# A nanobody against an AbiEii/AbiGii toxin family protein

The target is a nucleotidyl transferase AbiEii/AbiGii toxin family protein from the Microgenomates group, and the binder is a nanobody. Residues are numbered sequentially along each chain shown, so binder numbers may differ from antibody schemes.

Target sequence: MIVQDQIRQLARKYQTTELNIRREYFQHLFLSYFYQQPQSQSVYFKGGTALKILYHSPRFSEDLDFSATDKDIREIEQAILSTLSEIKREGIEVELSEAKETSGGYLAIVNFGPSGYLVGTQLHISLREGEKRGEVVSVVNDFIPSYSLIQLSRDQLVGEKVKALLTRKKPP

Starting binder sequence: EVQLVESGGGLVQAGGSLGLSCSASGLTVSDYSMGWYRQAPGKQREFVARIYDDGTTLYADTVKGRFTISRDNAKNTVYLQMNSLKPEDTAVYYCSSVKRGSTTYWGQGTLVTVSS

In silico complex, binder last:
């Protein structure tokens, strides 16, 4: 478990807030345990946090975004609960405070950390996308021991970013 | 107007049992994923159990084997049967409802106190 002195050192190293460091620490923990669950094989990590963690984008991101090819959201929710249980066994306060199916997927709100320092993270899982491909990658980081995850393929991850930028520039 | 009204909370000794009810109006419980969450004083809200519209169920690991979620569609009511209660189960229990593409509705909660 990360300690306060390590949080301060990382905040200085990355020239950012302790809140951002606590959030990224949780993001690594979640990803590490989630991708040990059998149900994660059809769930591909993407979005701003993936760009930050995997491709060193300078922008800190608050959410974890995924694309899933398996349409059984109930198994994904079970994997999330199992992941949070593993994090709790490390002595970290964490709870699923809300979860629901959305029109295009699934949204969970997870809060973690000791009382008075709770950090919220949203888990967004998209089920509506076309054909998606996953790539297994190793994550080397300053927060926890190296672990593996499955990202949305690099081409699709870049393509989604480009499409988002072009859509914002074109009024309806 | 959607309303979810919890009842059945109270004081119970550790090892005891208690049944909670959630009466719904303004929605049909069989069309929604219905659930229970709880919040202890000074702690964050946590998931307890869900019953999906097809009747399948999901439980938090901390309550699995002790709690049972069910529903009665004719009474438009969702239940949480809590057995083998522990002091750690002390909380305000909230009923929730969600349907794909809609907002989450919450009840006002019912207090459960488990004494050692």

The structures and the changes in binding described here are the output of a computational model; none has been measured.

## CDR2 beside the R74–E77 helix

Trial 1 applies Y52F + T104S to the starting design, the first parent. With these edits, binding to the target is presumably much reduced, and the parent stands. In the parent, binder Y52 in CDR2 lies against target R74 and hydrogen-bonds to target E77, while T104 in CDR3 hydrogen-bonds to target E98. The variant has no dependable predicted pose, so its new contacts cannot be read. Phenylalanine lacks the tyrosine hydroxyl, so the bond to E77 cannot be kept, which may account for part of the loss. Serine retains a hydroxyl, and its share is unclear.

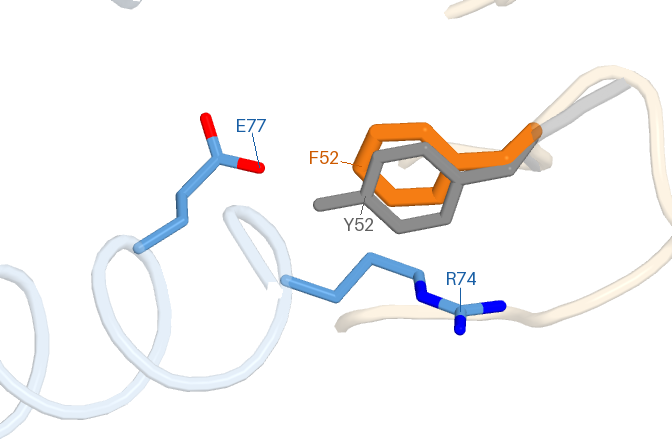
Y52F from trial 1, laid onto the earlier design's pose, with target residues R74 and E77; the old side chain is gray, the new one orange and the target blue. These views use one predicted model apiece and draw its polar contacts as dashes; the description keeps to bonds found in a majority of the models.

Trial 2 applies R50Y + Y52T + T56E, all in CDR2. The edits may render the binder far less potent at binding the target than the parent, which is kept. R50 of the parent forms a salt bridge with target E77 and its side chain hydrogen-bonds to the backbone of A99; Y52 contacts R74 and E77; T56 hydrogen-bonds to R74. The model cannot place the variant with confidence. Y50 has no positive charge to offer E77, a likely cost. E56 could in principle attract R74, but any such benefit does not rescue the combination.

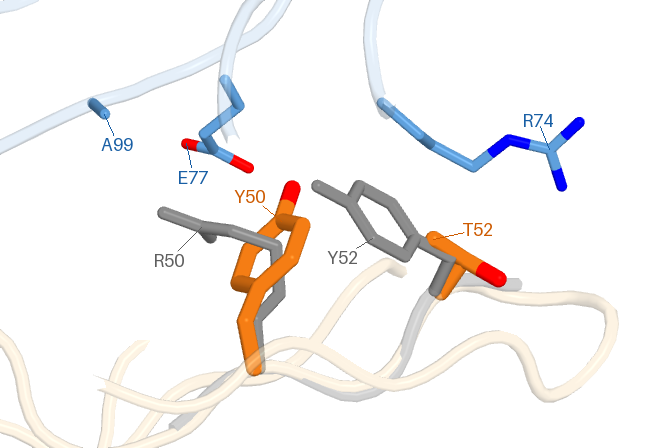
R50Y and Y52T from trial 2, laid onto the earlier design's pose, with target residues R74, E77 and A99.

## The CDR3 loop along K100 to S103

Trial 3 applies D54E + R100S + G101I. The computed binding call for this set against the target is a large loss, and the parent is unchanged. D54, in CDR2, pairs with target R74 through a salt bridge. R100, in CDR3, does the same with target E101 and also rests on S103, while neighboring G101 makes only light contact with E101, T102 and S103. No reliable pose emerges for the variant. Serine is uncharged, so the pairing with E101 is necessarily lost, a plausible contributor. E54 keeps the negative charge of D54, and the effect of the longer side chain cannot be separated here.

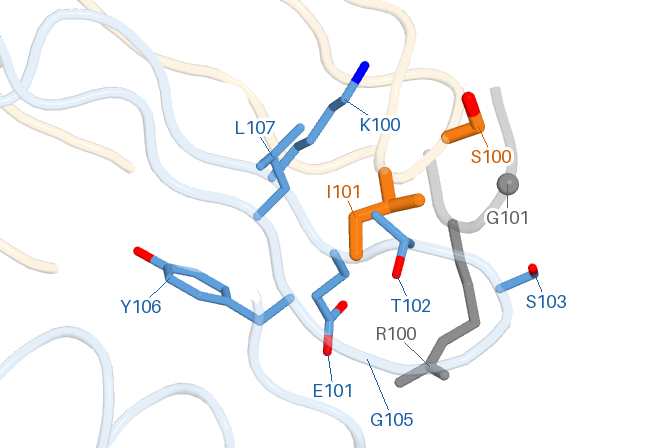
R100S and G101I from trial 3, laid onto the earlier design's pose, with target residues including K100, E101, T102 and S103.

Trial 4 applies T103V + T104Y, two adjacent edits in CDR3. The variant carries a predicted loss of affinity, again a large one, and the parent remains in place. T103 touches target K100 only slightly, whereas T104 hydrogen-bonds to target E98. With the variant, the model reaches no trustworthy arrangement of the two proteins. Tyrosine still has a hydroxyl but is much larger than threonine, so crowding near E98 is a possible reason. The contacts alone do not say how much V103 adds.

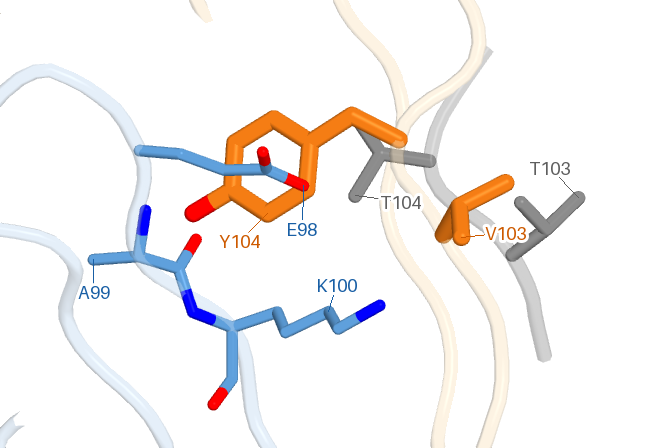
T103V and T104Y from trial 4, laid onto the earlier design's pose, with target residues E98, A99 and K100.

Trial 5 applies Y52R + R100W, one edit in each loop. The complex formed by the target and this binder is likely far looser than with the parent, which is retained. Y52 sits on target R74 and bonds to E77; R100 is paired with target E101 and lies against S103. The variant's pose is too uncertain to supply new contacts. Charge offers an inference for both positions: R52 brings a positive group toward the positive R74, and W100 removes the positive group that faces E101.

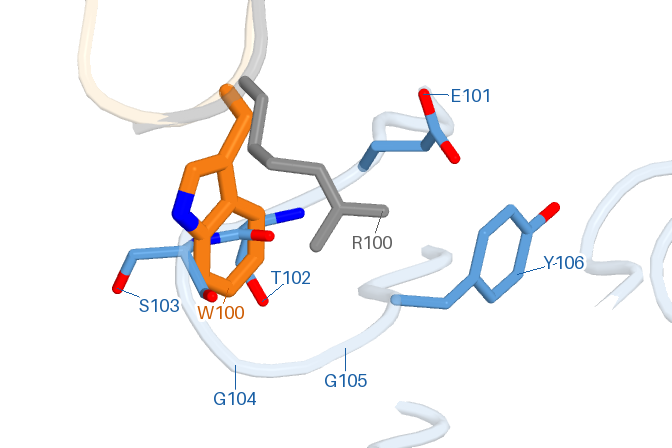
R100W from trial 5, laid onto the earlier design's pose, with target residues including E101, T102 and S103.

## CDR2 and CDR3 side by side

Trial 6 applies L58I + G101I + T104D. With these edits, binding to the target is presumably greatly reduced, so the parent carries on. L58, in CDR2, packs against target E77, Q78 and L81; G101 lightly touches E101, T102 and S103; T104 hydrogen-bonds to E98. The variant gives no pose that can be relied on. D104 would set a negative charge near the negative E98, which probably works against binding. L58I is a milder change, one greasy side chain for another, and its effect is hidden by the company it keeps.

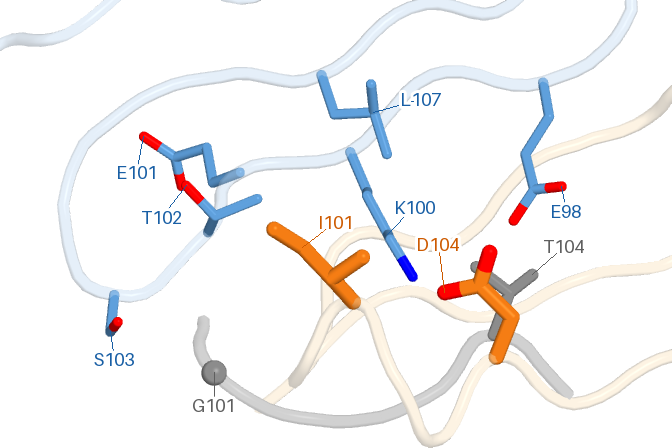
G101I and T104D from trial 6, laid onto the earlier design's pose, with target residues including E98, K100 and E101.

Trial 7 applies R50N + T104D. The pair may render the binder far less potent than the parent at binding the target, and neither edit is kept. R50 supplies the salt bridge to target E77 and the side-chain hydrogen bond to the backbone of A99, and T104 supplies the hydrogen bond to E98. Once more the predicted pose is not dependable. Both edits shift charge unfavorably: N50 is neutral opposite E77, and D104 is negative opposite E98. Either could contribute, and this trial does not separate them.

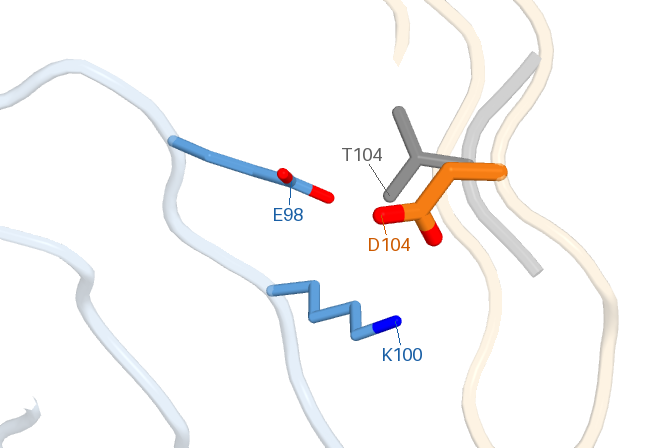
T104D from trial 7, laid onto the earlier design's pose, with target residues E98 and K100.

Trial 8 applies Y52F + V98W + T104S. The computed binding call for the set against the target is a clear gain, and all three edits are carried into the new parent. F52 still packs on target R74, without the bond to E77, and S104 now only grazes E98 and K100. V98, which packed on K100 alone, becomes W98, which covers A99, K100 and E101. T56 also comes to rest on R74. Trial 1 holds the other two edits without V98W and is a predicted large loss, so the tryptophan makes the difference in this setting, probably through its broad aromatic surface.

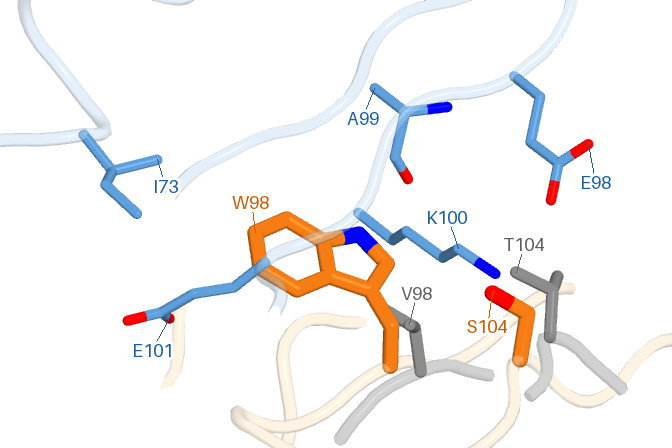
V98W and T104S from trial 8, with target residues I73, E98, A99, K100 and E101.

Trial 9 applies R50K + S104E to this new parent. The variant shows a predicted loss of affinity, plain rather than extreme, and the parent stays. There, R50 packs on target E77 and forms a salt bridge with it. In the variant the whole binder sits differently: K50 hydrogen-bonds to target Q78 and packs on L81, while E104 forms a salt bridge with R74 and a hydrogen bond to Q78. E104 may be unwelcome beside the like-charged E98, which would fit the shift. The new contacts do not appear to make up for the old arrangement.

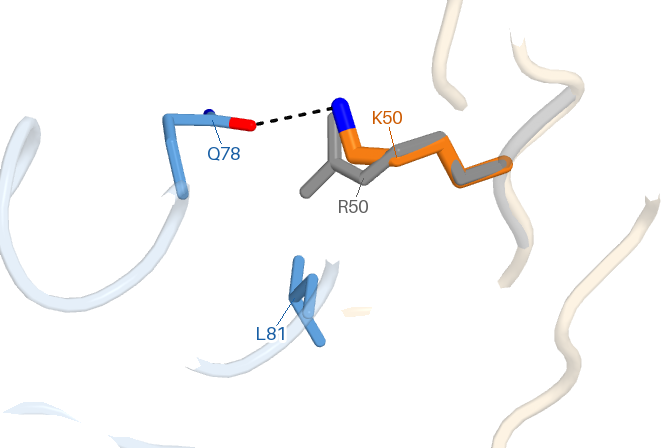
R50K from trial 9, with the old binder laid onto the new pose and target residues Q78 and L81.

Trial 10 applies R50L + D54N + S104Y. The complex formed by the target and this binder is likely far looser than with the parent, which is kept. In the parent, R50 is paired with target E77 and D54 with target R74, each by a salt bridge with packing as well; S104 makes only slight contact with E98 and K100. The variant yields no firm predicted pose. L50 and N54 are both uncharged, so two salt bridges are removed at once, a reasonable basis for the loss. The part played by Y104 remains open.

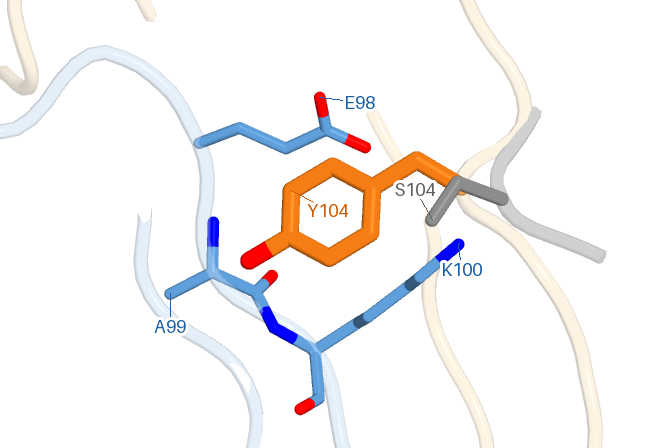
S104Y from trial 10, laid onto the earlier design's pose, with target residues E98, A99 and K100.

## The E77–L81 helix face and the R74 contact

Trial 11 applies R50V + L58Y + G101S. With these edits, binding to the target is presumably much reduced, and the parent holds. R50 had its salt bridge with target E77, and L58 its packing on E77, Q78 and L81. In the variant the binder moves to another pose, where V50 has no lasting contact with the target, Y58 packs on K88, and S101 grazes P38. Valine cannot replace the charge of R50, which may be one reason the original placement is given up.

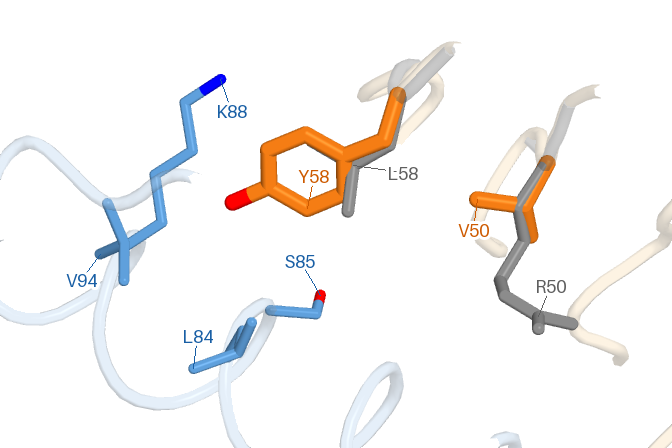
R50V and L58Y from trial 11, with the old binder laid onto the new pose and target residues L84, S85, K88 and V94.

Trial 12 applies T56F + R100K + G101L. The set may render the binder about equally potent at binding the target, and the parent is left as it was. F56 packs on target R74, as T56 does. K100 still packs on target E101, though the salt bridge made by R100 is no longer seen. L101 adds packing on S103, and the unedited S104 gains a hydrogen bond to E98. Small gains and losses may cancel here. Lysine keeps the positive charge that suits E101, unlike the serine and tryptophan tried earlier at position 100.

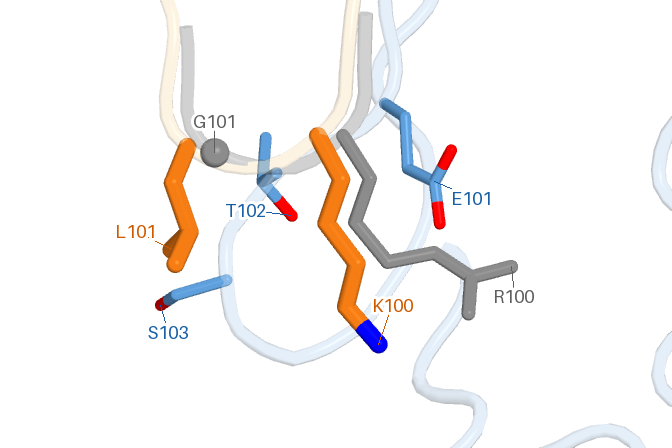
R100K and G101L from trial 12, with target residues E101, T102 and S103.

Trial 13 applies R50V + L58P. The computed binding call for this pair against the target is a large loss, and neither edit is adopted. R50 pairs with target E77, and L58 packs along E77, Q78 and L81, so both edits fall on the same stretch of target helix. The variant has no credible predicted pose. V50 lacks the charge to meet E77, and P58 has a smaller, more rigid side chain than leucine, so both anchors may weaken together.

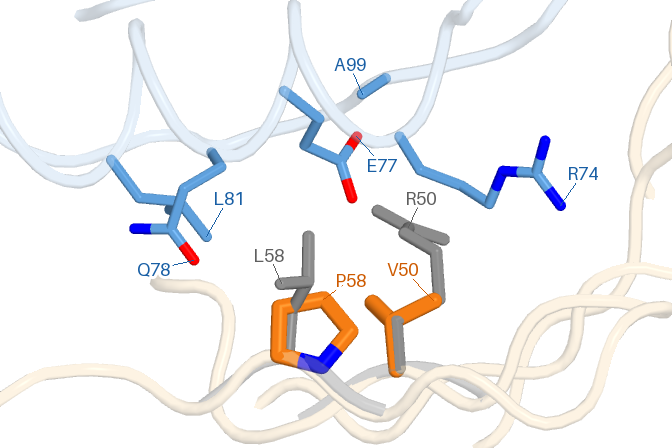
R50V and L58P from trial 13, laid onto the earlier design's pose, with target residues R74, E77, Q78, L81 and A99.

Trial 14 applies F52L + L58F + S104D. The variant has a predicted loss of affinity, a large one, and the parent persists. F52 packs on target R74, L58 on E77, Q78 and L81, and S104 sits lightly by E98 and K100. The model does not settle on a pose for the variant. L52 is greasy but not aromatic, and D104 again places a negative charge near E98; either may matter. F58 remains hydrophobic, so polarity does not explain any effect it has.

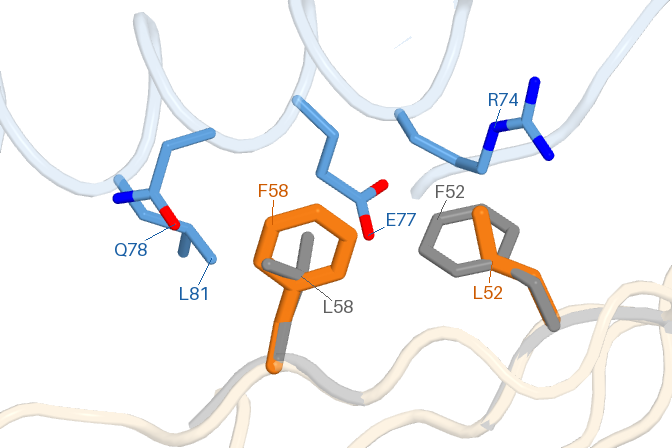
F52L and L58F from trial 14, laid onto the earlier design's pose, with target residues R74, E77, Q78 and L81.

Trial 15 applies R50K + F52I. The complex formed by the target and this binder is likely far looser than with the parent, which remains. The binder shifts to a different pose, where K50 forms salt bridges with target D70, D72 and E75 instead of E77, and I52 only brushes D72 and R74. Lysine thus finds plenty of opposite charge, yet the total is predicted to be poor. Isoleucine lacks the aromatic ring that packs on R74, a possible factor in the change of position.

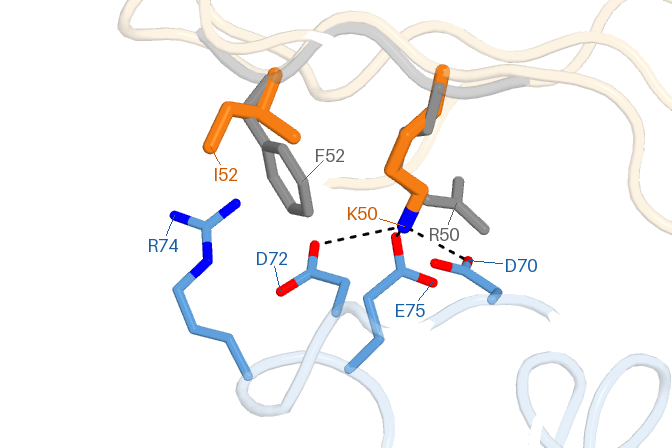
R50K and F52I from trial 15, with the old binder laid onto the new pose and target residues D70, D72, R74 and E75.

## The E98 contact and the center of CDR2

Trial 16 applies T103D + S104T. With these edits, binding to the target is presumably enhanced, a clear step, and both pass into the new parent. S104 had only grazed target E98 and K100; T104, the residue of the starting design, hydrogen-bonds to E98 again, which plausibly helps. Position 103 has no steady contact with the target before or after, so the contacts do not explain what D103 does. The two edits arrive together, and the gain cannot be assigned to one of them.

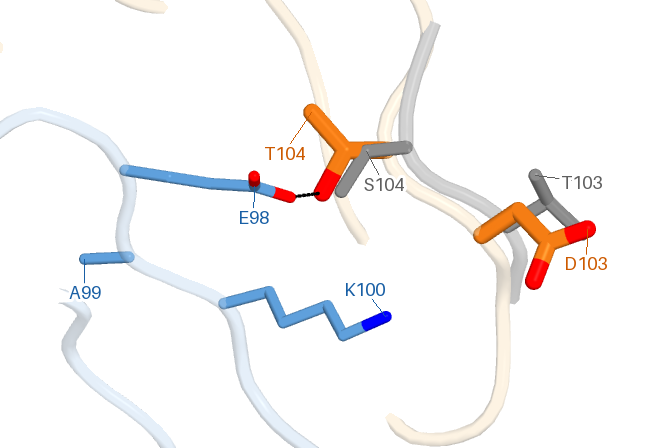
T103D and S104T from trial 16, with target residues E98, A99 and K100.

Trial 17 applies R50A + F52P. The pair may render the binder far less potent than the parent at binding the target, and the parent is not replaced. R50 holds its salt bridge with target E77, and F52 packs on R74. No dependable pose is predicted for the variant. A50 has neither charge nor length to reach E77, and P52 has no aromatic ring to lay on R74, so the loss is in keeping with both changes.

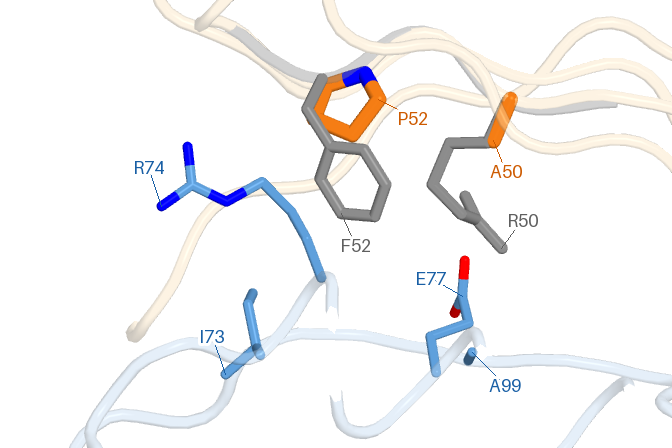
R50A and F52P from trial 17, laid onto the earlier design's pose, with target residues I73, R74, E77 and A99.

The overall best is therefore the binder from trial 16. It differs from the starting design by Y52F + V98W + T103D, with T104 restored, and is predicted to bind far more tightly than that design. W98 now also hydrogen-bonds through its side chain to the backbone of target A99.

Final binder sequence: EVQLVESGGGLVQAGGSLGLSCSASGLTVSDYSMGWYRQAPGKQREFVARIFDDGTTLYADTVKGRFTISRDNAKNTVYLQMNSLKPEDTAVYYCSSWKRGSDTYWGQGTLVTVSS

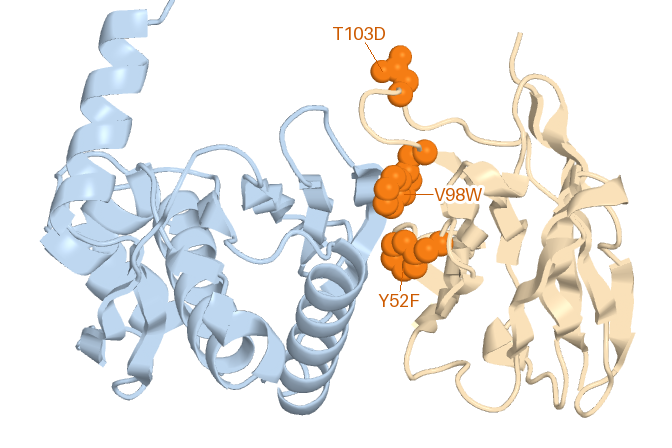
The whole final complex, with the target in pale blue, the binder in pale orange and the side chains that differ from the start as orange spheres.

## What this target wants from a binder

The site mixes acidic residues (E77, E98, E101) with basic ones (R74, K100), and the predictions favor a binder that answers each with the opposite charge or a flat ring.

The best-supported lesson is a tryptophan at 98, spread over A99, K100 and E101, because trials 1 and 8 isolate it. In CDR2, the predictions favor arginine at 50 to pair with E77. Six other residues there, lysine included, all appear in losing sets, though never alone. An aromatic residue suits 52, against R74; threonine, arginine, leucine, isoleucine and proline all fall in losing sets. Aspartate at 54 pairs with R74, and leucine at 58 packs on E77, Q78 and L81; every replacement tried at either position loses, always in company. Position 56 seems to accept threonine or phenylalanine.

In CDR3, position 100 calls for a positive side chain facing E101, with lysine apparently tolerated. Threonine at 104 suits E98, and serine is workable once W98 is present. Acidic residues at 104 are best avoided, as both aspartate and glutamate occur only in losing sets. Glycine at 101 is the safe choice, although leucine is tolerated in one set. Aspartate at 103 belongs to the best design for reasons the contacts do not show.

The framework residues Y37, Q44, R45, F47, D61 and W106 also contact the target in the final model. None was varied, so the predictions favor leaving them alone only by default.